# Antibody substitutions against a YcaO domain-containing protein

The target was a YcaO domain-containing protein from Chromatiaceae, possibly a single domain of it: MTSELLLHFEESLDAETREDLIARLADQLGVSAETHQSEKPHLMFLPTDPERSPPHRVLAAVREQGYHVRIVDL

The starting antibody Fv, numbered sequentially along each chain, was: VH: EVQLVQSGAEVKKPGSSVKVSCKASGGSFINSNFSWVRQAPGQGLEWMGVIIPPTDTANYAQKFQGRVTITADESTSTAYMELSSLRSEDTAVYYCARLNFMEEGKPYWGQGTLVTVSS VL: NFMLTQPHSVSESPGKTVTISCTRSSGDIAFFNVQWYQQRPGSAPTTVIYENDKRPSGVPDRFSGSIDSSSNSASLTISGLKTEDEADYYCQSLDIYKFIMVFGGGTKLTVL

Here is the predicted structure of the unmutated complex.
Amino acid sequence: MTSELLLHFEESLDAETREDLIARLADQLGVSAETHQSEKPHLMFLPTDPERSPPHRVLAAVREQGYHVRIVDL
Amino acid sequence: EVQLVQSGAEVKKPGSSVKVSCKASGGSFINSNFSWVRQAPGQGLEWMGVIIPPTDTANYAQKFQGRVTITADESTSTAYMELSSLRSEDTAVYYCARLNFMEEGKPYWGQGTLVTVSS
Amino acid sequence: NFMLTQPHSVSESPGKTVTISCTRSSGDIAFFNVQWYQQRPGSAPTTVIYENDKRPSGVPDRFSGSIDSSSNSASLTISGLKTEDEADYYCQSLDIYKFIMVFGGGTKLTVL
Repeated sequence: MTSELLLHFEESLDAETREDLIARLADQLGVSAETHQSEKPHLMFLPTDPERSPPHRVLAAVREQGYHVRIVDL
Repeated sequence: EVQLVQSGAEVKKPGSSVKVSCKASGGSFINSNFSWVRQAPGQGLEWMGVIIPPTDTANYAQKFQGRVTITADESTSTAYMELSSLRSEDTAVYYCARLNFMEEGKPYWGQGTLVTVSS
Repeated sequence: NFMLTQPHSVSESPGKTVTISCTRSSGDIAFFNVQWYQQRPGSAPTTVIYENDKRPSGVPDRFSGSIDSSSNSASLTISGLKTEDEADYYCQSLDIYKFIMVFGGGTKLTVL
């Protein structure tokens, strides 16, 4: 089952950087890179599979790429 | 200091609508999610839905889908909940709750708004 | 969607320790933050535990929260019980993929 997380970055992401990062993370996490895109420079929707990649694994993967990230929570 | 101040109590007739406001002060409005939670007399807390201001999207509990609308106005730092087609079972205290997803922090609660639905 | 199950009521004597459980029906409880709220009669809920085990400023350290992945549950523990702790307690968790929030049914704590 594929879902999306909404992530907030301290860093500002341009569209190319965001697309490349989404592709790398989706490949690493074993899901499709297709997702709707945010126009906001600090926000990113990331496709993920909760059964394969729990939230802490997603955060670790993003942080290994050198980013300061949090999940947009309720 | 974060504060949430809700609009005052309302008495409504069945079939009408109510719109409750929740004005936030302190912290960052755009970095916060606002949930609406109600509590009927003698009952527990029931989640109605959430607005996520940076995405301008809302999500609703299935029970309320089609009757509830949750919105936010960044310019006035105010979240709103509108419930339509009111019935007597909708008599409850309605709370807004706020979480700043950018910072470690507790959810904050508004003082509650009593909505009474009676003939 | 998931449910959070709490005991309907618990009671204990002043000075003793009580633990209120909160069991998640599906999804791993450790993947999503758990909050605990205290509600006294006639008042709005207030947060006593957030993010599983963190206390807001002003909440006594005799309140603690924990997660047990093996039973898929969260617990609120109140030690050194005082009569002012008599209240309703709700756990709350979420599904951040679907943006769904769920409350437990609430537990009435009586301090005898």

Every structure and binding outcome here came from computation rather than experiment.

## Trial 1: VL Tyr97 to Arg

With VL Tyr97 to Arg engineered into CDR-L3, the antibody was predicted to be a far looser partner than its parent, the starting design. The tyrosine had rested against the target's Ser3, Leu5, Thr48, Pro50 and Pro55, whereas arginine could not be placed reliably. A flexible, charged side chain was probably a poor match for this uncharged patch.

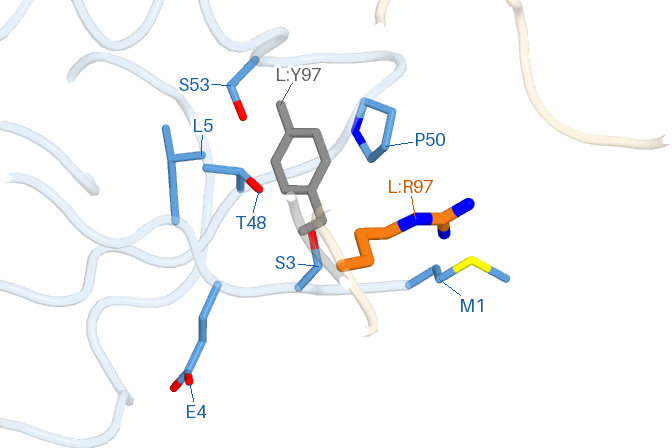
VL Tyr97 (gray) to Arg (orange), with target residues in blue, including Ser3, Leu5, Thr48 and Pro50. Dashes in these pictures mark polar contacts in a single prediction; the text counts only contacts that most of the models share.

## Trial 2: VH Asn33 to Ala

For the binder carrying VH Asn33 to Ala in CDR-H1, predicted association was disfavored relative to the parent. The asparagine had formed a hydrogen bond to the backbone of the target's Asp73. Alanine's position was uncertain, but its methyl group cannot make such a bond, which plausibly explained the loss.

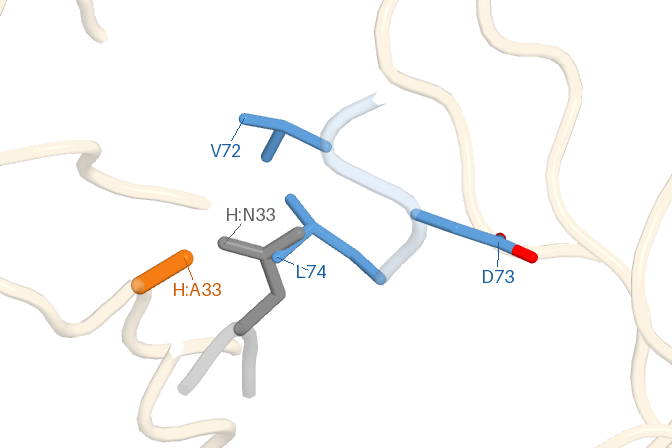
VH Asn33 to Ala, with the target's Val72, Asp73 and Leu74.

## Trial 3: VL Tyr97 to Leu

Computationally, the binder carrying VL Tyr97 to Leu bound less favorably than the parent, though the penalty was smaller than with arginine. Leucine had no well-defined placement in the model. It may have retained some of the hydrophobic character suited to the target's Leu5 and Pro50 while lacking the ring's reach and flat surface.

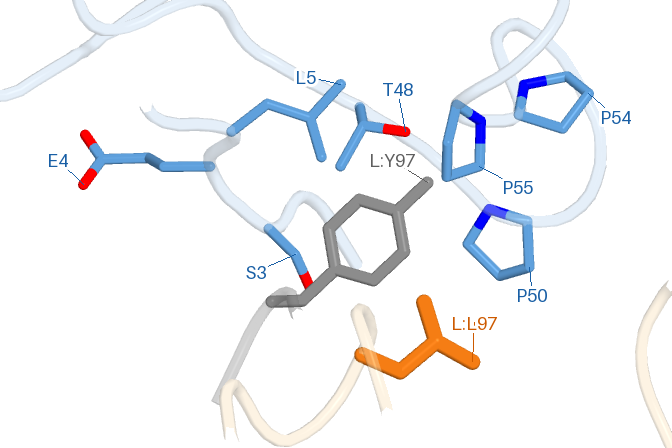
VL Tyr97 to Leu, with the target's Ser3, Leu5, Thr48, Pro50 and Pro55.

## Trial 4: VH Ile52 to Val

Introducing VH Ile52 to Val in CDR-H2 left the antibody about as tight a partner in the prediction, and the parent stayed. Both side chains only grazed the target's Val72, so trimming a carbon apparently removed little of value.

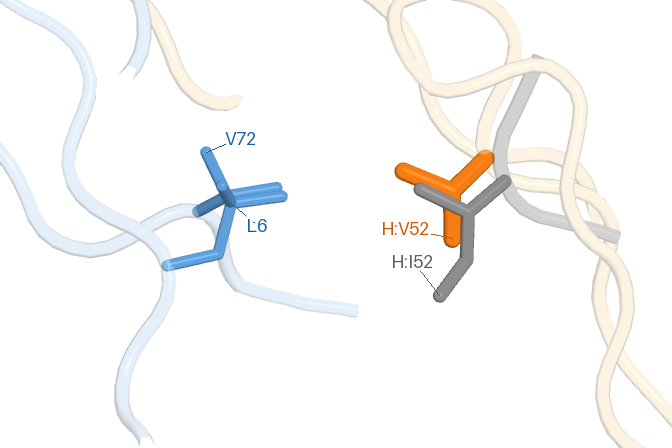
VH Ile52 to Val, with the target's Leu6 and Val72.

## Trial 5: VH Thr55 to Ile

With VH Thr55 to Ile in CDR-H2, modelled association was strongly favored over the parent. Threonine had made only glancing contact with the target's Leu6 and Phe45, both on strands, while isoleucine settled against Leu6. The substitution kept the branched shape but traded a hydroxyl for more hydrocarbon, which likely suited this greasy surface. This variant became the parent.

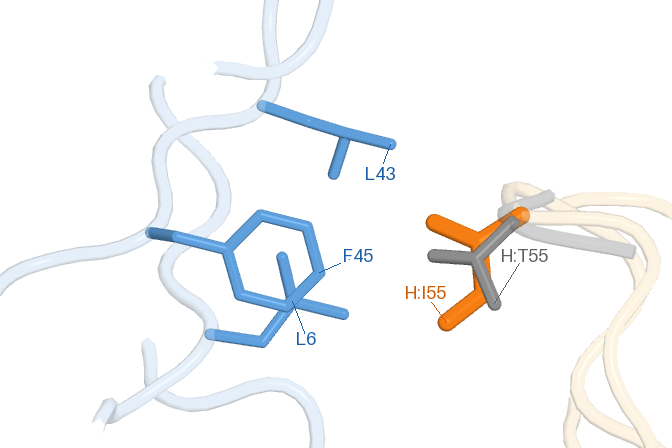
VH Thr55 to Ile, with the target's Leu6, Leu43 and Phe45.

## Trial 6: VL Ile96 to Pro and VL Phe99 to Ala

The binder carrying both VL Ile96 to Pro and VL Phe99 to Ala in CDR-L3 was computed to bind far less favorably than the parent. The isoleucine had lain against the target's Ile71 and Asp73, and the phenylalanine against Leu6 and Leu74. Neither replacement could be positioned with confidence. Lost hydrophobic bulk or proline's constraint on the loop could have been responsible, but the trial did not separate the substitutions.

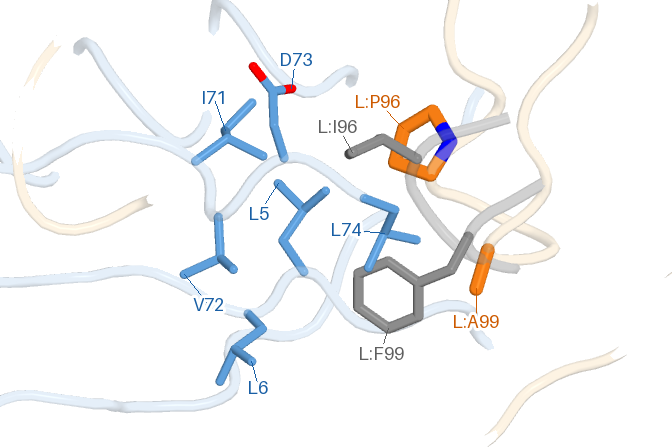
VL Ile96 to Pro and VL Phe99 to Ala, with the target's Leu5, Leu6 and Ile71 through Leu74.

## Trial 7: VL Leu94 to Thr

Engineering VL Leu94 to Thr into CDR-L3 gave the target a tighter predicted partner. Leucine had scarcely reached the target's last residues, Asp73 and Leu74. Threonine hydrogen-bonded to Asp73 and nestled against Leu74, suggesting that a small side chain with both a hydroxyl and a methyl suited this mixed surface.

Elsewhere, VL Glu51 gained a salt bridge to the target's Arg70, while VH Asn33 and VL Phe31 lost packing against the target's Leu74 and His56, respectively. The substitution was carried forward.

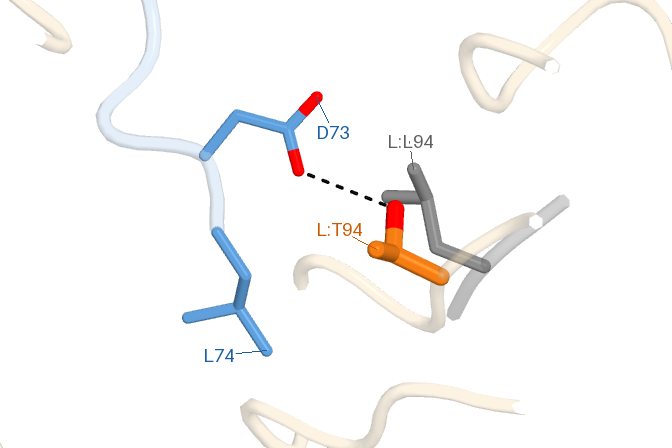
VL Leu94 to Thr, with the target's Asp73 and Leu74.

## Trial 8: VH Asn31 to Leu and VL Glu51 to Trp

For the binder combining VH Asn31 to Leu in CDR-H1 with VL Glu51 to Trp in CDR-L2, predicted association was on par with the parent. Leucine made fuller contact with the target's His8 than asparagine had, but tryptophan gave up the salt bridge and merely brushed the target's Arg70. VH Met102 gained packing and a backbone hydrogen bond with that arginine, while VH Pro54 lost its packing against the target's Leu43. Gains and losses may have cancelled, and neither substitution was kept.

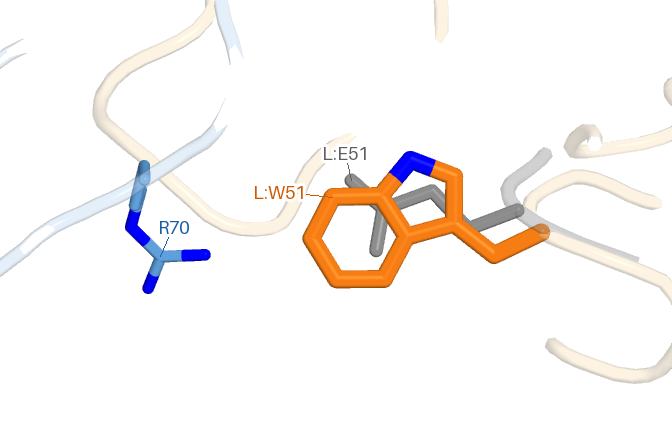
VL Glu51 to Trp, with the target's Arg70.

## Trial 9: VH Ile52 to Met

In the computation, the binder carrying VH Ile52 to Met bound comparably to the parent. The longer methionine leaned against the target's Leu74, which isoleucine had only skimmed. The added contact brought no clear benefit, so the parent stayed.

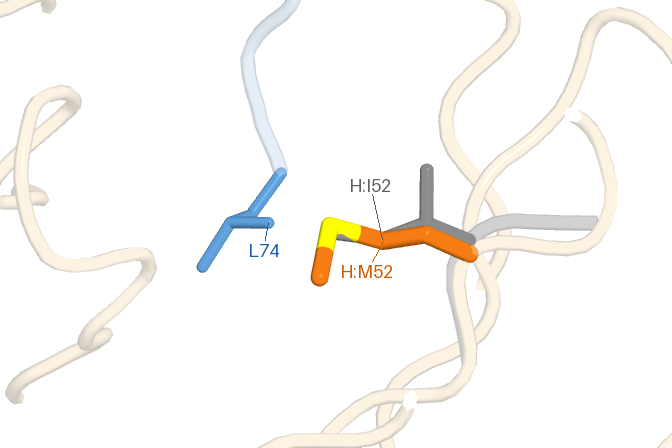
VH Ile52 to Met, with the target's Leu74.

## Trial 10: VL Tyr97 to Lys

With VL Tyr97 to Lys built in, the antibody was expected to be a much looser partner. Lysine preserved contact with the target's Ser3, Leu5 and Thr48 and added a backbone-to-backbone hydrogen bond with Glu4. However, packing against the target's Pro50 disappeared, as did the bond from VL Thr94 to the target's Asp73. A slender, charged chain seemed unable to replace a broad ring, even while touching much of the same surface.

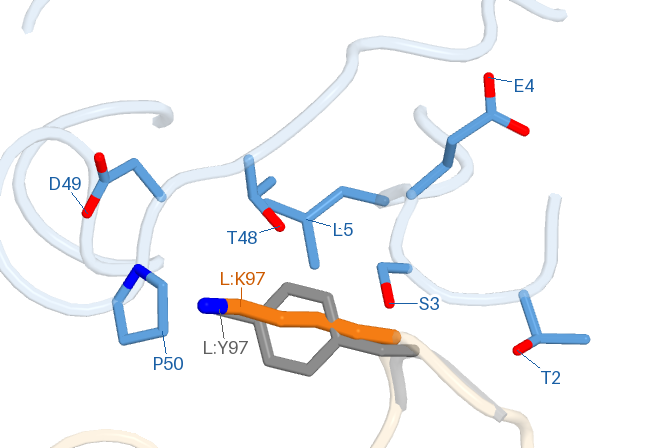
VL Tyr97 to Lys, with the target's Ser3, Glu4, Leu5, Thr48 and Pro50.

## Trial 11: VL Tyr97 to Asn

For the binder carrying VL Tyr97 to Asn, computed association was strongly disfavored relative to the parent. Asparagine hydrogen-bonded to the target's Ser3, Thr48 and Glu4 backbone, but abandoned Leu5 and Pro50. The VL Thr94 hydrogen bond and VL Glu51 salt bridge also went, although VH Pro54 and VL Ile96 gained contacts. New polar bonds, which compete with water, apparently could not repay the lost aromatic packing.

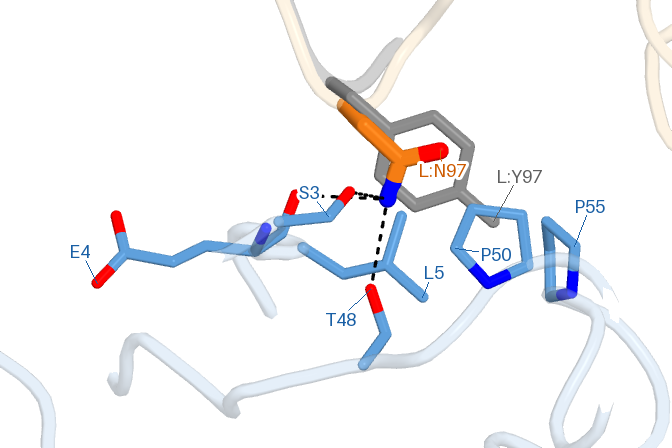
VL Tyr97 to Asn, with the target's Ser3, Glu4, Leu5, Thr48 and Pro50.

## Trial 12: VH Glu103 to Gln

Computationally, the binder carrying VH Glu103 to Gln in CDR-H3 bound about as well as the parent, which was retained. Both residues sat at the fringe of the target's Arg70. The glutamate had formed no salt bridge there, which may be why its charge was dispensable.

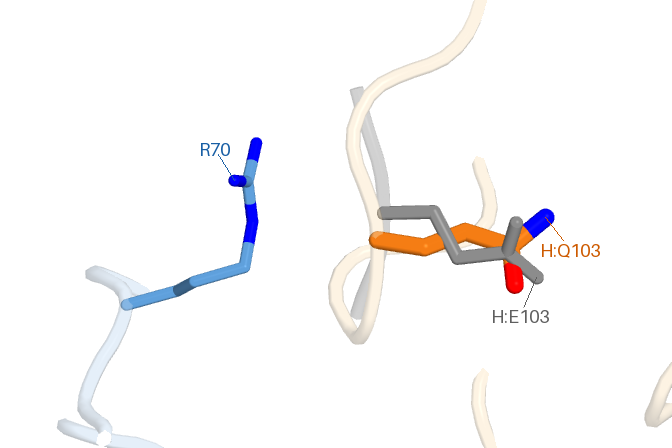
VH Glu103 to Gln, with the target's Arg70.

## Trial 13: VH Phe101 to His

Putting VH Phe101 to His into CDR-H3 left the antibody an essentially unchanged partner in the model. Histidine kept the ring contacts with the target's His8 and Val72 and added a hydrogen bond to His8, but lost a backbone hydrogen bond to Arg70. VH Met102 picked up packing and a backbone bond with that arginine, while VL Glu51 lost its salt bridge. It looked like an even trade, and the parent stayed.

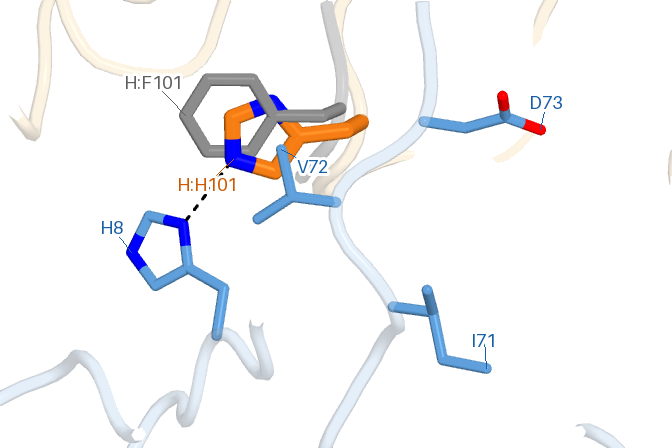
VH Phe101 to His, with the target's His8, Ile71, Val72 and Asp73.

## Trial 14: VL Glu51 to Asp

With VL Glu51 to Asp, predicted association was level with the parent, and the substitution was not kept. The shorter aspartate lost the salt bridge to the target's Arg70 and made no lasting contact in its place. That suggested the bridge had contributed little.

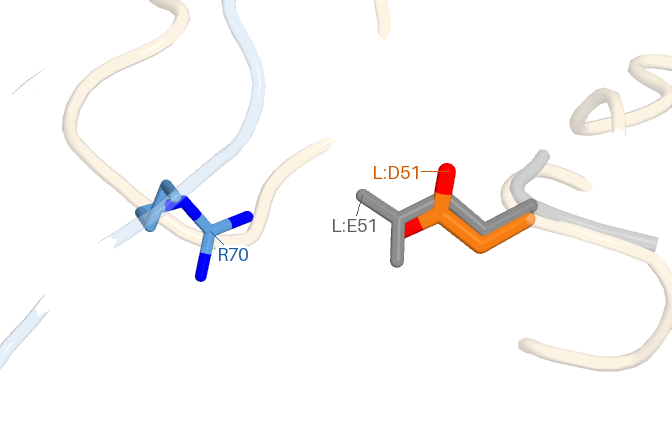
VL Glu51 to Asp, with the target's Arg70.

## Trial 15: VH Pro54 to Val and VH Phe101 to His

The binder carrying VH Pro54 to Val in CDR-H2 together with VH Phe101 to His was computed to bind more favorably than the parent. Valine kept proline's contact with the target's Leu43 and added a backbone hydrogen bond to Lys40, while histidine again bonded to the target's His8. VH Ile52 and VH Met102 gained packing against the target's Leu74 and Arg70, respectively, and the VL Glu51 salt bridge disappeared.

Histidine alone had been neutral in the same parent, so the gain pointed to valine, either by itself or in concert with histidine. Removing proline's rigid ring may have let the loop settle better. Both substitutions were kept.

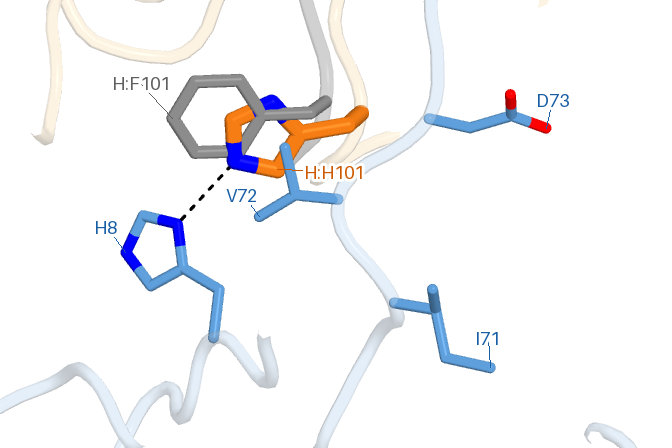
VH Phe101 to His, one of the paired substitutions, with the target's His8, Ile71, Val72 and Asp73.

## The final design

The best design combined VH Pro54 to Val, VH Thr55 to Ile, VH Phe101 to His and VL Leu94 to Thr. It was predicted to bind far better than the start, with a confidently modelled interface.

Its sequence was: VH: EVQLVQSGAEVKKPGSSVKVSCKASGGSFINSNFSWVRQAPGQGLEWMGVIIPVIDTANYAQKFQGRVTITADESTSTAYMELSSLRSEDTAVYYCARLNHMEEGKPYWGQGTLVTVSS VL: NFMLTQPHSVSESPGKTVTISCTRSSGDIAFFNVQWYQQRPGSAPTTVIYENDKRPSGVPDRFSGSIDSSSNSASLTISGLKTEDEADYYCQSTDIYKFIMVFGGGTKLTVL

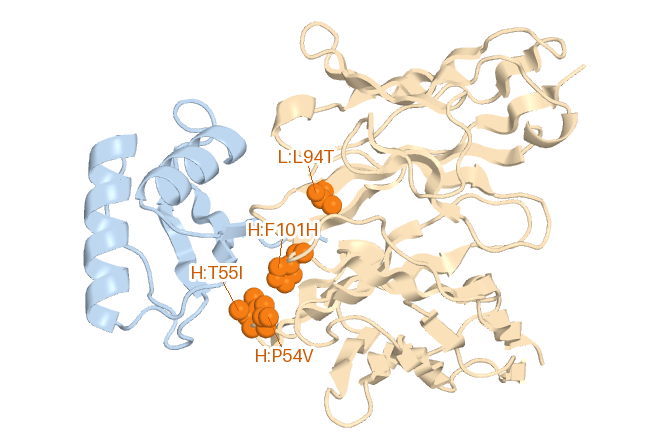
The final complex, with the target in pale blue, the binder in pale orange and side chains that differ from the start as orange spheres.

## What this target wants from a binder

The predictions favored hydrophobic coverage of the target's strands and nearby loops. That meant an aromatic VL Tyr97 against the target's Leu5 and Pro50, and a nonpolar, branched VH Ile55 against Leu6. Bulky VL Ile96 and VL Phe99, tested only together, covered the target's Ile71, Leu6 and Leu74.

Around the target's Asp73, the models favored compact hydrogen-bonding side chains at VH Asn33 and VL Thr94. They also preferred VH Val54 near the target's Lys40 and Leu43, at least alongside VH His101. VH positions 52 and 103 and VL position 51 tolerated the replacements tried, and charge pairing with the target's Arg70 seemed to matter little.

The changes to avoid, by these predictions, were replacing VL Tyr97 (especially with a positively charged or small polar residue), removing the amide of VH Asn33, and introducing proline and alanine together at VL positions 96 and 99.